A tryptophan on a loop marks this site on the target, a Receptor L-domain domain-containing protein from Emiliania huxleyi. The binder, an antibody Fv, cradles that side chain between its heavy and light chains.

The target sequence is: MQVRGNTNLASLAMPNLSDLYGYIDVHNNAKLASLTMNNLFLVDGGIISVLDNPNLASLTMPSLGGGSWWNIIVDPKPATCNVGLYTC

The starting design is: VH: EVQLQESGTELVKPGASVKISCKASGYDLTESDAHWVKQRPEQGLEWIGYIDLLYGYTKYNEKFKVKATLTADQSSSTAYMQLNSLTSEDSAVYFCKRRDYSEPGVEYWGQGTTLTVSS VL: DIELTQSPSSLSASLGGKVTITCKASQDVRNRVGWYQHKPGKGPRLLIHYNSRLAPGIPSRFRGSGSGRDYSFSISNLEGGDIATYYCLQFLYGVTFGGGTKLEIK

Every structure here is computed, and every verdict on binding is a prediction from a modelled interface, not a measurement. Numbering runs sequentially along each chain, making the tryptophan target Trp69. Each mutant is built on, and compared with, the best design so far.

Light-chain Leu89 lies against target Trp69, light-chain Phe91 against target Gly67, Ser68 and Trp70, and light-chain Leu92 against target Leu85 and Tyr86. Say we introduce L89D, F91H and L92D: gain, loss, or no real difference in predicted binding?

A large loss, with no reliable pose to inspect. Placing carboxylates against hydrophobic side chains is probably costly. The starting design stays.

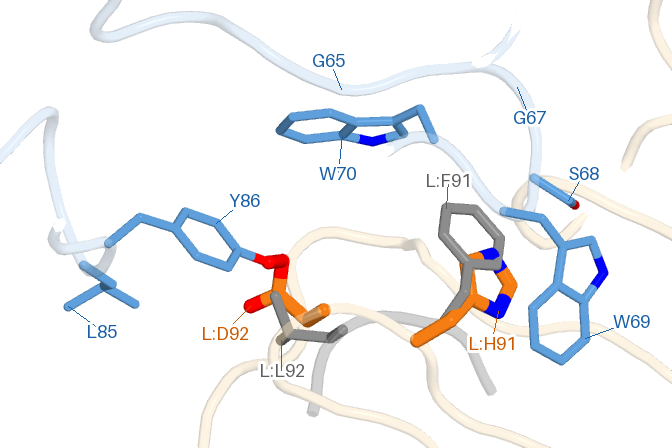
Light-chain F91H and L92D near target Trp69, Trp70 and Tyr86, with old side chains gray, new ones orange and target residues blue. Only one of the repeated predictions is pictured each time, with dashes for its possible hydrogen bonds; the text goes by what most predictions agree on, which may be fewer bonds.

Heavy-chain Arg99 hydrogen-bonds to the backbone of target Gly45 and Trp69, while heavy-chain Ser102 grazes target Tyr23. Do R99H and S102R, with light-chain L92P beside target Leu85 and Tyr86, strengthen or weaken the modelled complex?

They strengthen it, and all three carry forward. Heavy-chain His99 rests on target Gly45, heavy-chain Arg102 finds no lasting partner, and light-chain Pro92 keeps target Leu85. These contacts hardly explain the gain, though a new hydrogen bond from heavy-chain Tyr57 to target Asp75 may contribute.

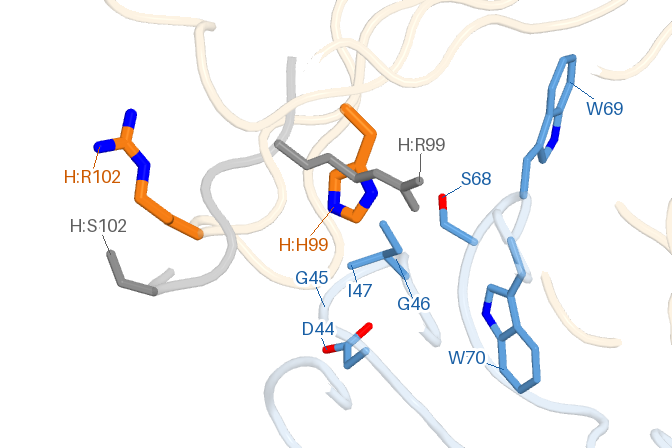
Heavy-chain R99H and S102R near target Gly45 and Trp69.

Light-chain Arg30 touches target Leu85, and light-chain Val95 touches target Trp69. Would you expect R30K and V95I to make a better or a worse binder?

A worse one, by prediction. Both contacts survive, so the cause is unclear; isoleucine's extra carbon may crowd the tryptophan.

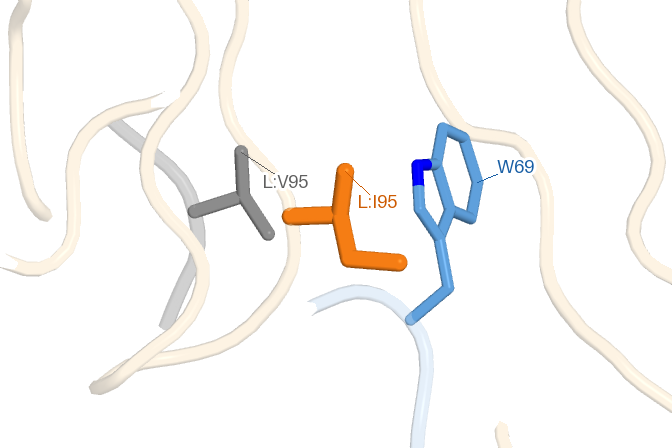
Light-chain V95I beside target Trp69.

Heavy-chain Tyr55 hydrogen-bonds to target His27, while light-chain Arg32, Tyr50 and Pro92 together cover target Phe41, Leu64 to Gly66, and Leu85. Suppose we combine heavy-chain Y55F with light-chain R32T, Y50D and P92L. Does predicted binding rise, fall or hold?

It falls steeply, and the pose becomes uncertain. Removing a bonding hydroxyl, a long arginine and an aromatic ring plausibly costs too much contact.

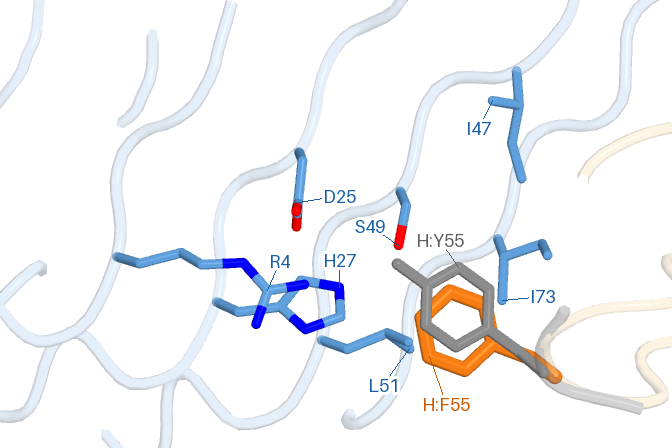
Heavy-chain Y55F, laid onto the earlier pose, near target His27, Ser49 and Leu51.

Heavy-chain Tyr50 and Pro104 meet target Asn71 and Asp44, respectively. Light-chain Arg32 bonds to the backbone of target Leu64, and light-chain Tyr93 leans on target Leu85. Do heavy-chain Y50V and P104R with light-chain R32H and Y93N tighten or loosen the modelled complex?

They tighten it greatly, and all four are kept. Heavy-chain Val50 meets target Trp70, and heavy-chain Arg104 lies along target Tyr21 and Asp44. Light-chain His32 reaches target Phe41 and bonds to the backbone of target Gly66, while light-chain Asn93 makes only glancing contact. The smaller valine may make room for target Trp70, and arginine suits an acidic neighbor, but neither effect is isolated.

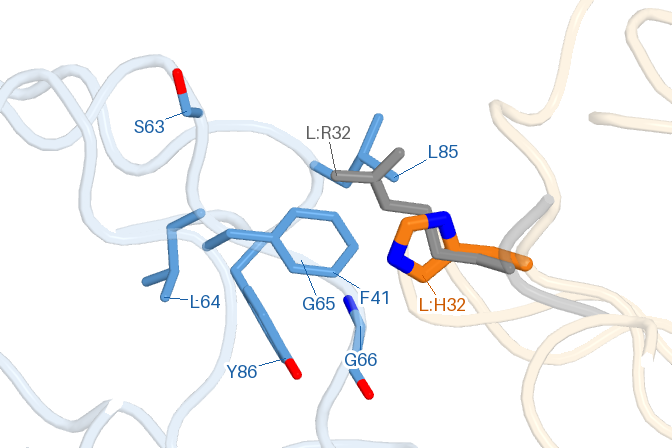
Light-chain R32H near target Phe41, Gly66 and Leu85.

Heavy-chain Tyr55 covers target His27, Ser49 and Leu51, and heavy-chain Tyr101 covers target Tyr23, Gly46 and Ile47. Take Y55T and Y101S, adding heavy-chain R104W at target Asp44 and light-chain Y50F at target Phe41. Is the predicted binder better or worse?

Far worse. Heavy-chain Trp104 and light-chain Phe50 keep those neighbors, but heavy-chain Thr55 loses steady contact and heavy-chain Ser101 rests only on target Gly45. Short side chains probably cannot span what the tyrosines cover.

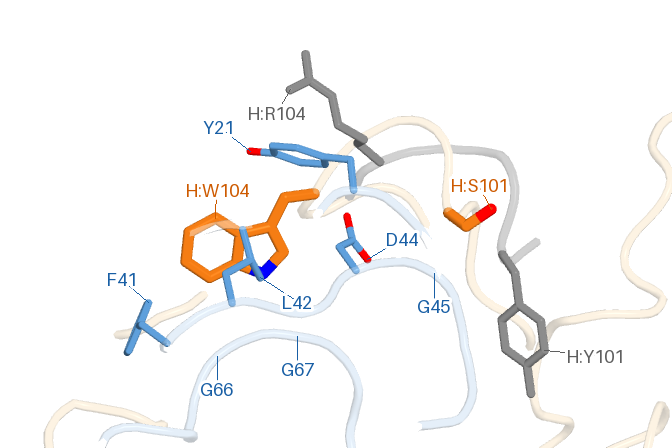
Heavy-chain R104W and Y101S near target Leu42, Asp44 and Gly45, with the old binder laid onto the new pose.

Heavy-chain Ile51 skims target Trp70, heavy-chain Asp52 meets target Trp70 and Ile73, and heavy-chain Tyr55 and Tyr57 reach target His27, Leu51 and Asp75. Say we make I51L, D52E, Y55G and Y57R. Gain or loss in computed binding?

A large loss, leaving no trustworthy pose. Stripping both rings from this loop likely removes its broad contact with the target's strands.

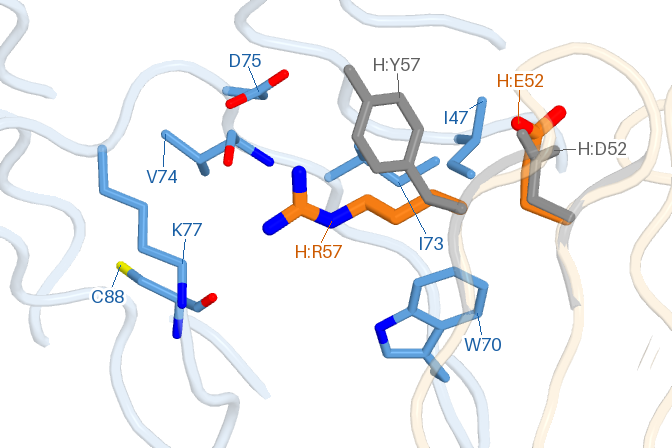
Heavy-chain Y57R and D52E, laid onto the earlier pose, near target Trp70, Ile73 and Asp75.

Heavy-chain Val50 sits on target Trp70, heavy-chain His99 brushes target Gly45 and Gly46, and light-chain Pro92 touches target Trp69, Leu85 and Tyr86. Do V50Y, H99K and P92L strengthen or weaken the predicted complex?

They weaken it sharply, and the pose moves. Heavy-chain Tyr50 and Lys99 meet target Asn71 and Gly45, respectively, while light-chain Leu92 keeps target Leu85 but misses both aromatics. Bulkier replacements for valine and proline may prevent the earlier fit.

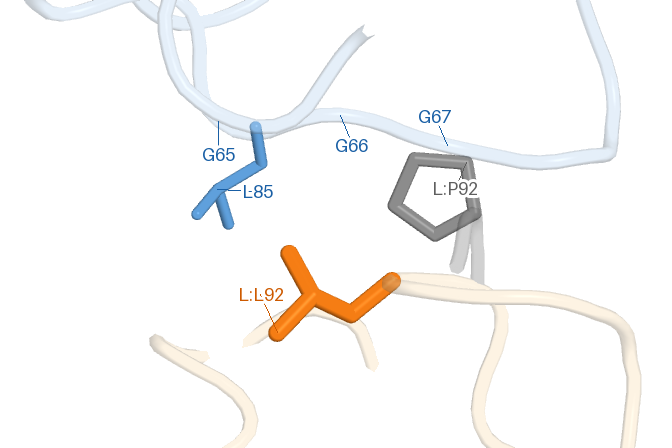
Light-chain P92L near target Gly67 and Leu85, with the old binder laid onto the new pose.

Now pair heavy-chain V50Y and light-chain P92L with heavy-chain E103K, whose original glutamate only skims target Gly45. Would you predict a better or a worse binder?

Far worse, again with a displaced pose. Heavy-chain Tyr50 returns to target Asn71, and light-chain Leu92 scarcely reaches target Gly66. Suspicion falls on the two shared changes, although each mutant also adds a lysine.

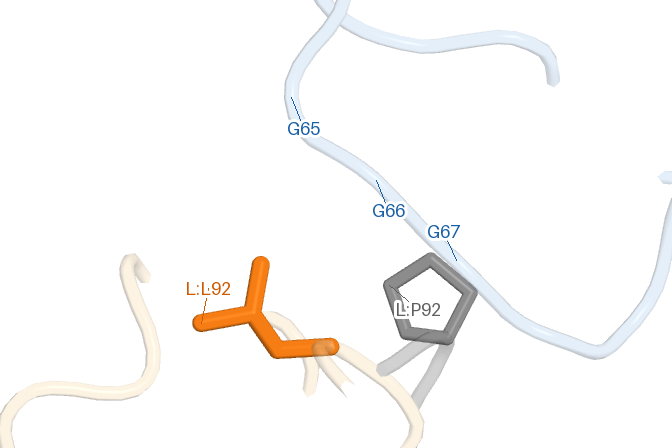
Light-chain P92L near target Gly65 to Gly67, with the old binder laid onto the new pose.

Heavy-chain Asp33 grazes target Trp70, heavy-chain Tyr101 shares a backbone hydrogen bond with target Gly46, and light-chain Leu89 flanks target Trp69. Suppose we install D33Y, Y101F and L89H. Does modelled binding rise or fall?

It falls a long way. Heavy-chain Tyr33 takes over target Ile47, and heavy-chain Phe101 moves to target Gly22, perhaps displaced. Light-chain His89 still touches target Trp69, but may be too polar there.

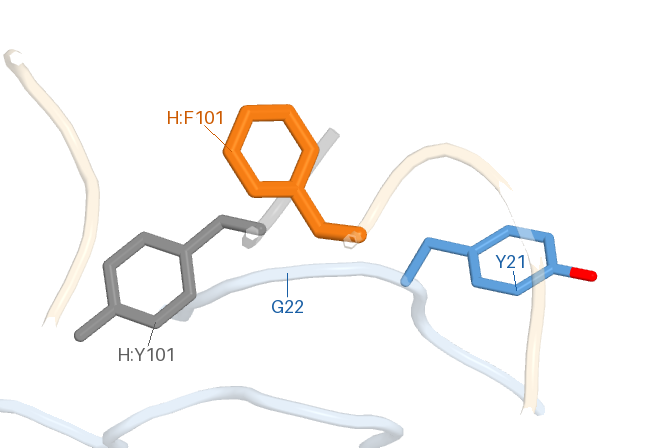
Heavy-chain Y101F near target Tyr21 and Gly22, with the old binder laid onto the new pose.

Heavy-chain Tyr101 and Arg104 engage target Ile47 and Asp44, respectively, while heavy-chain Glu103 and light-chain Arg53 merely brush the target. Do heavy-chain Y101V, E103S and R104F with light-chain R53M tighten or loosen the computed complex?

They loosen it greatly. Heavy-chain Phe104 covers target Tyr21, Leu42 and Asp44, but the other replacements make little contact. Losing the tyrosine's reach and the positive charge beside the aspartate could both matter.

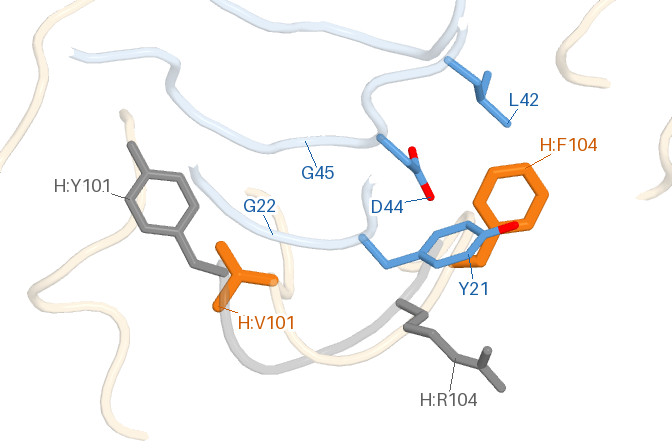
Heavy-chain Y101V and R104F near target Tyr21 and Asp44, with the old binder laid onto the new pose.

Heavy-chain His99 and Glu103 both sit at the fringe of target Gly45. Can you judge whether H99R and E103K give a better or a worse predicted binder?

A much worse one. Neither newcomer engages firmly, and hydrogen bonds to target Gly46, Asp75 and Thr87 disappear elsewhere. Extra positive charge may unsettle an already arginine-rich loop.

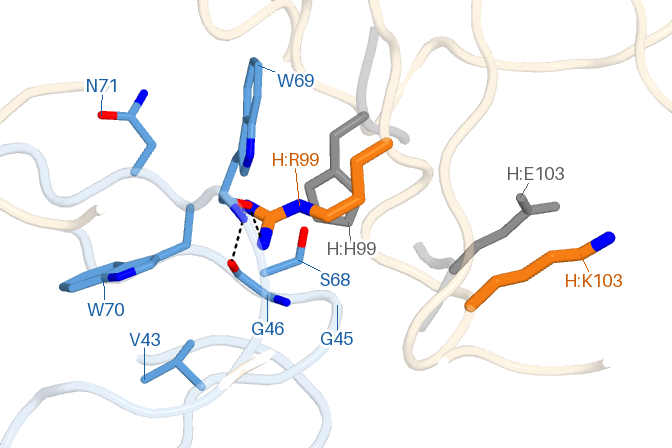
Heavy-chain H99R and E103K near target Gly45, Gly46 and Ser68.

Heavy-chain Asp52 rests on target Trp70 and Ile73, heavy-chain Tyr101 on target Tyr23 and Ile47, and light-chain Val95 on target Trp69. Say we introduce D52E, Y101Q and V95I. Gain or loss in predicted binding?

A large loss. Light-chain Ile95 keeps its partner, but heavy-chain Glu52 switches to target Ile47 and heavy-chain Gln101 makes only faint contact. A flexible amide seems a poor substitute for the ring.

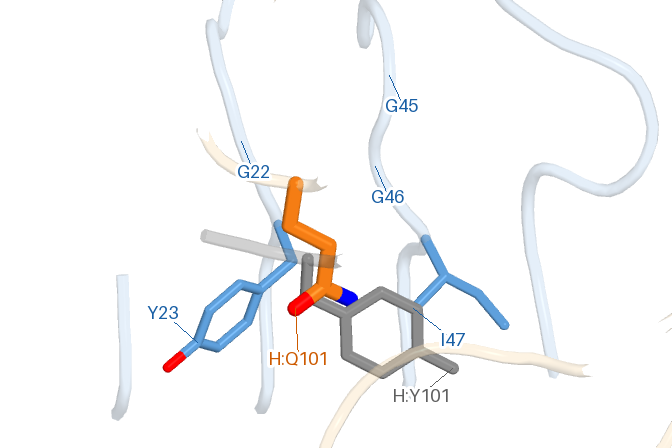
Heavy-chain Y101Q near target Tyr23 and Ile47, with the old binder laid onto the new pose.

Light-chain Leu89 and Phe91 border target Trp69. Do L89M and F91I, with heavy-chain Y101W at target Tyr23, Gly46 and Ile47, strengthen or weaken the modelled complex?

They weaken it severely. Both light-chain replacements still meet target Trp69, but heavy-chain Trp101 only skims its patch, suggesting that aromatic character needs the matching shape too.

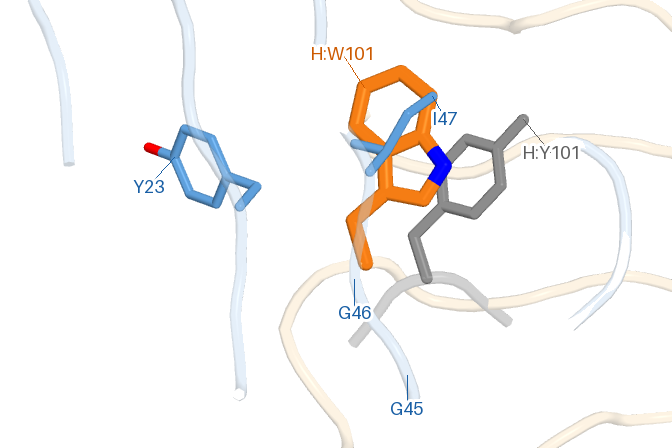
Heavy-chain Y101W near target Tyr23, Gly46 and Ile47.

Heavy-chain Leu54 brushes target Tyr23, and light-chain Phe91 presses on target Ser68 and Trp69. Would you expect a better or a worse binder from L54Q and F91I?

The prediction is far worse. Light-chain Ile91 keeps both neighbors, but heavy-chain Gln54 has no steady partner and heavy-chain Tyr55 leaves target His27 and Ser49. Either a disturbed heavy-chain loop or the missing light-chain ring could be responsible.

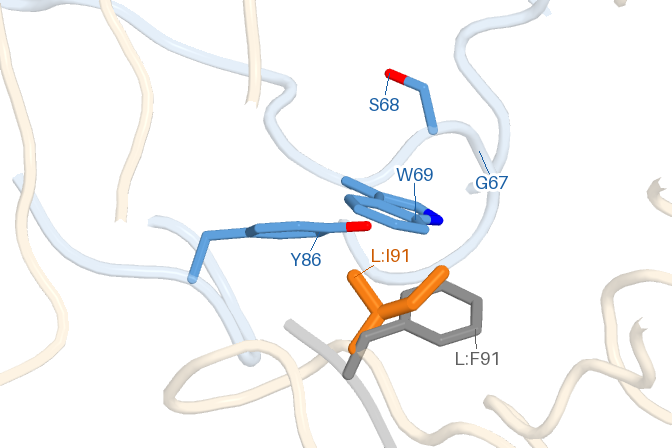
Light-chain F91I near target Ser68 and Trp69.

Heavy-chain His99 lightly touches target Gly45 and Gly46, while light-chain Gly94 has no regular target contact. Suppose we make H99R and G94T. Does computed binding rise, fall or hold?

It rises, and both changes carry forward. Heavy-chain Arg99 hydrogen-bonds to target Ser68 and Asn71 and the backbone of target Gly46 and Trp70, and heavy-chain Arg104 gains a salt bridge to target Asp44. Light-chain Thr94 stays off the target, though it might act indirectly. Arginine's network probably helps, but depends on context: it does not form in the mutant pairing H99R with heavy-chain E103K.

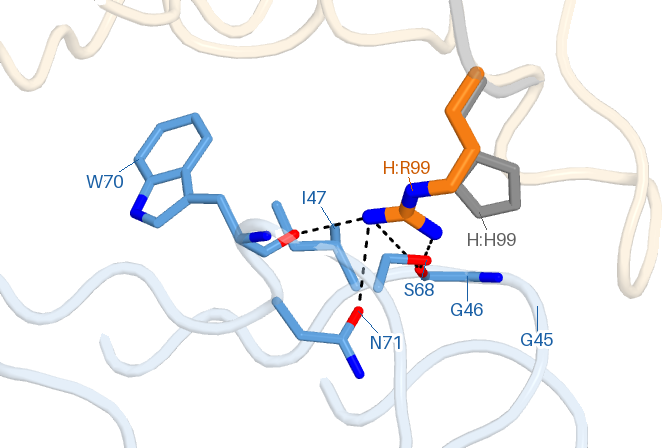
Heavy-chain H99R near target Gly46, Ser68, Trp70 and Asn71.

Heavy-chain Ile51 grazes target Trp70, and heavy-chain Tyr57 bonds to target Asp75. Light-chain Phe91 flanks target Trp69, and light-chain Asn93 now bonds to the backbone of target Leu85. Do I51L, Y57I, F91M and N93F tighten or loosen the predicted complex?

They loosen it greatly, and the binder repositions. Heavy-chain Ile57 lands on target Asn71 and light-chain Phe93 on target Leu42. Neither side chain can hydrogen-bond, which may free the binder to slide.

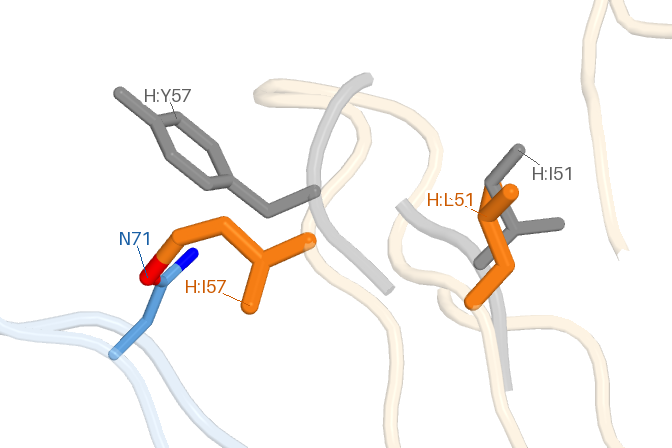
Heavy-chain Y57I and I51L with target Asn71, the old binder laid onto the new pose.

Heavy-chain Val50 meets target Trp70, and light-chain Tyr50 covers target Phe41 and Gly66. Is the modelled binder better or worse with V50L and Y50K?

Far worse. Heavy-chain Leu50 keeps target Trp70, but light-chain Lys50 retains only target Phe41, and heavy-chain Tyr57 loses its bond to target Asp75. Leucine may crowd its neighbors, while lysine lacks a flat face to lay over glycine.

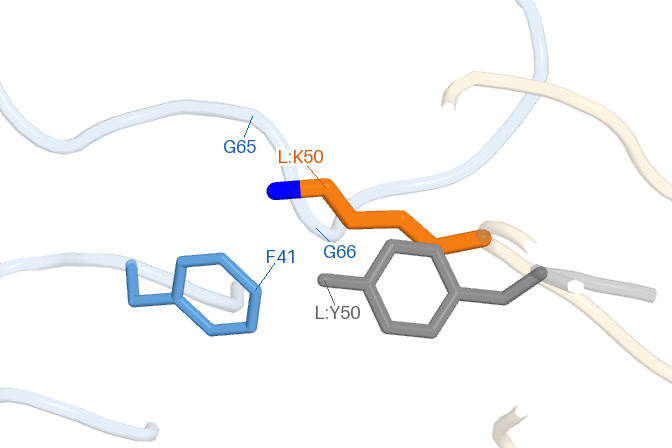
Light-chain Y50K near target Phe41, Gly65 and Gly66.

The best design overall carries heavy-chain Y50V, S102R and P104R and light-chain R32H, L92P, Y93N and G94T, with heavy-chain Arg99 restored. Its interface is confidently modelled, and its predicted binding is far better than the start's.

Its sequence is: VH: EVQLQESGTELVKPGASVKISCKASGYDLTESDAHWVKQRPEQGLEWIGVIDLLYGYTKYNEKFKVKATLTADQSSSTAYMQLNSLTSEDSAVYFCKRRDYRERGVEYWGQGTTLTVSS VL: DIELTQSPSSLSASLGGKVTITCKASQDVRNHVGWYQHKPGKGPRLLIHYNSRLAPGIPSRFRGSGSGRDYSFSISNLEGGDIATYYCLQFPNTVTFGGGTKLEIK

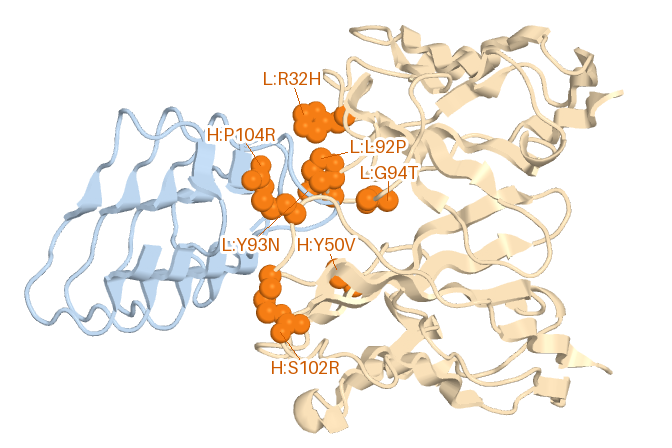
The final complex, with the target pale blue, the binder pale orange and side chains differing from the start as orange spheres.

What does this target want? The predictions favor a largely hydrophobic pocket for target Trp69, including heavy-chain Trp47 and Trp109 and light-chain Tyr36, Leu89, Phe91, Pro92 and Val95, with compact heavy-chain Val50 against target Trp70. They favor tyrosines at heavy-chain 55, 57 and 101 over the target's strands and adjoining loops, and at light-chain 50 over target Phe41. For polar contacts, they favor heavy-chain Arg99 reaching the target's backbone, heavy-chain Arg104 pairing with target Asp44, and light-chain His32 and Asn93 bonding to the backbone of target Gly66 and Leu85.

They disfavor adding charge or bulk around the target's tryptophans, replacing the rings that cover its surface, and putting lysine at heavy-chain 103. Because every mutant combines changes, these preferences remain inferences about residues working together.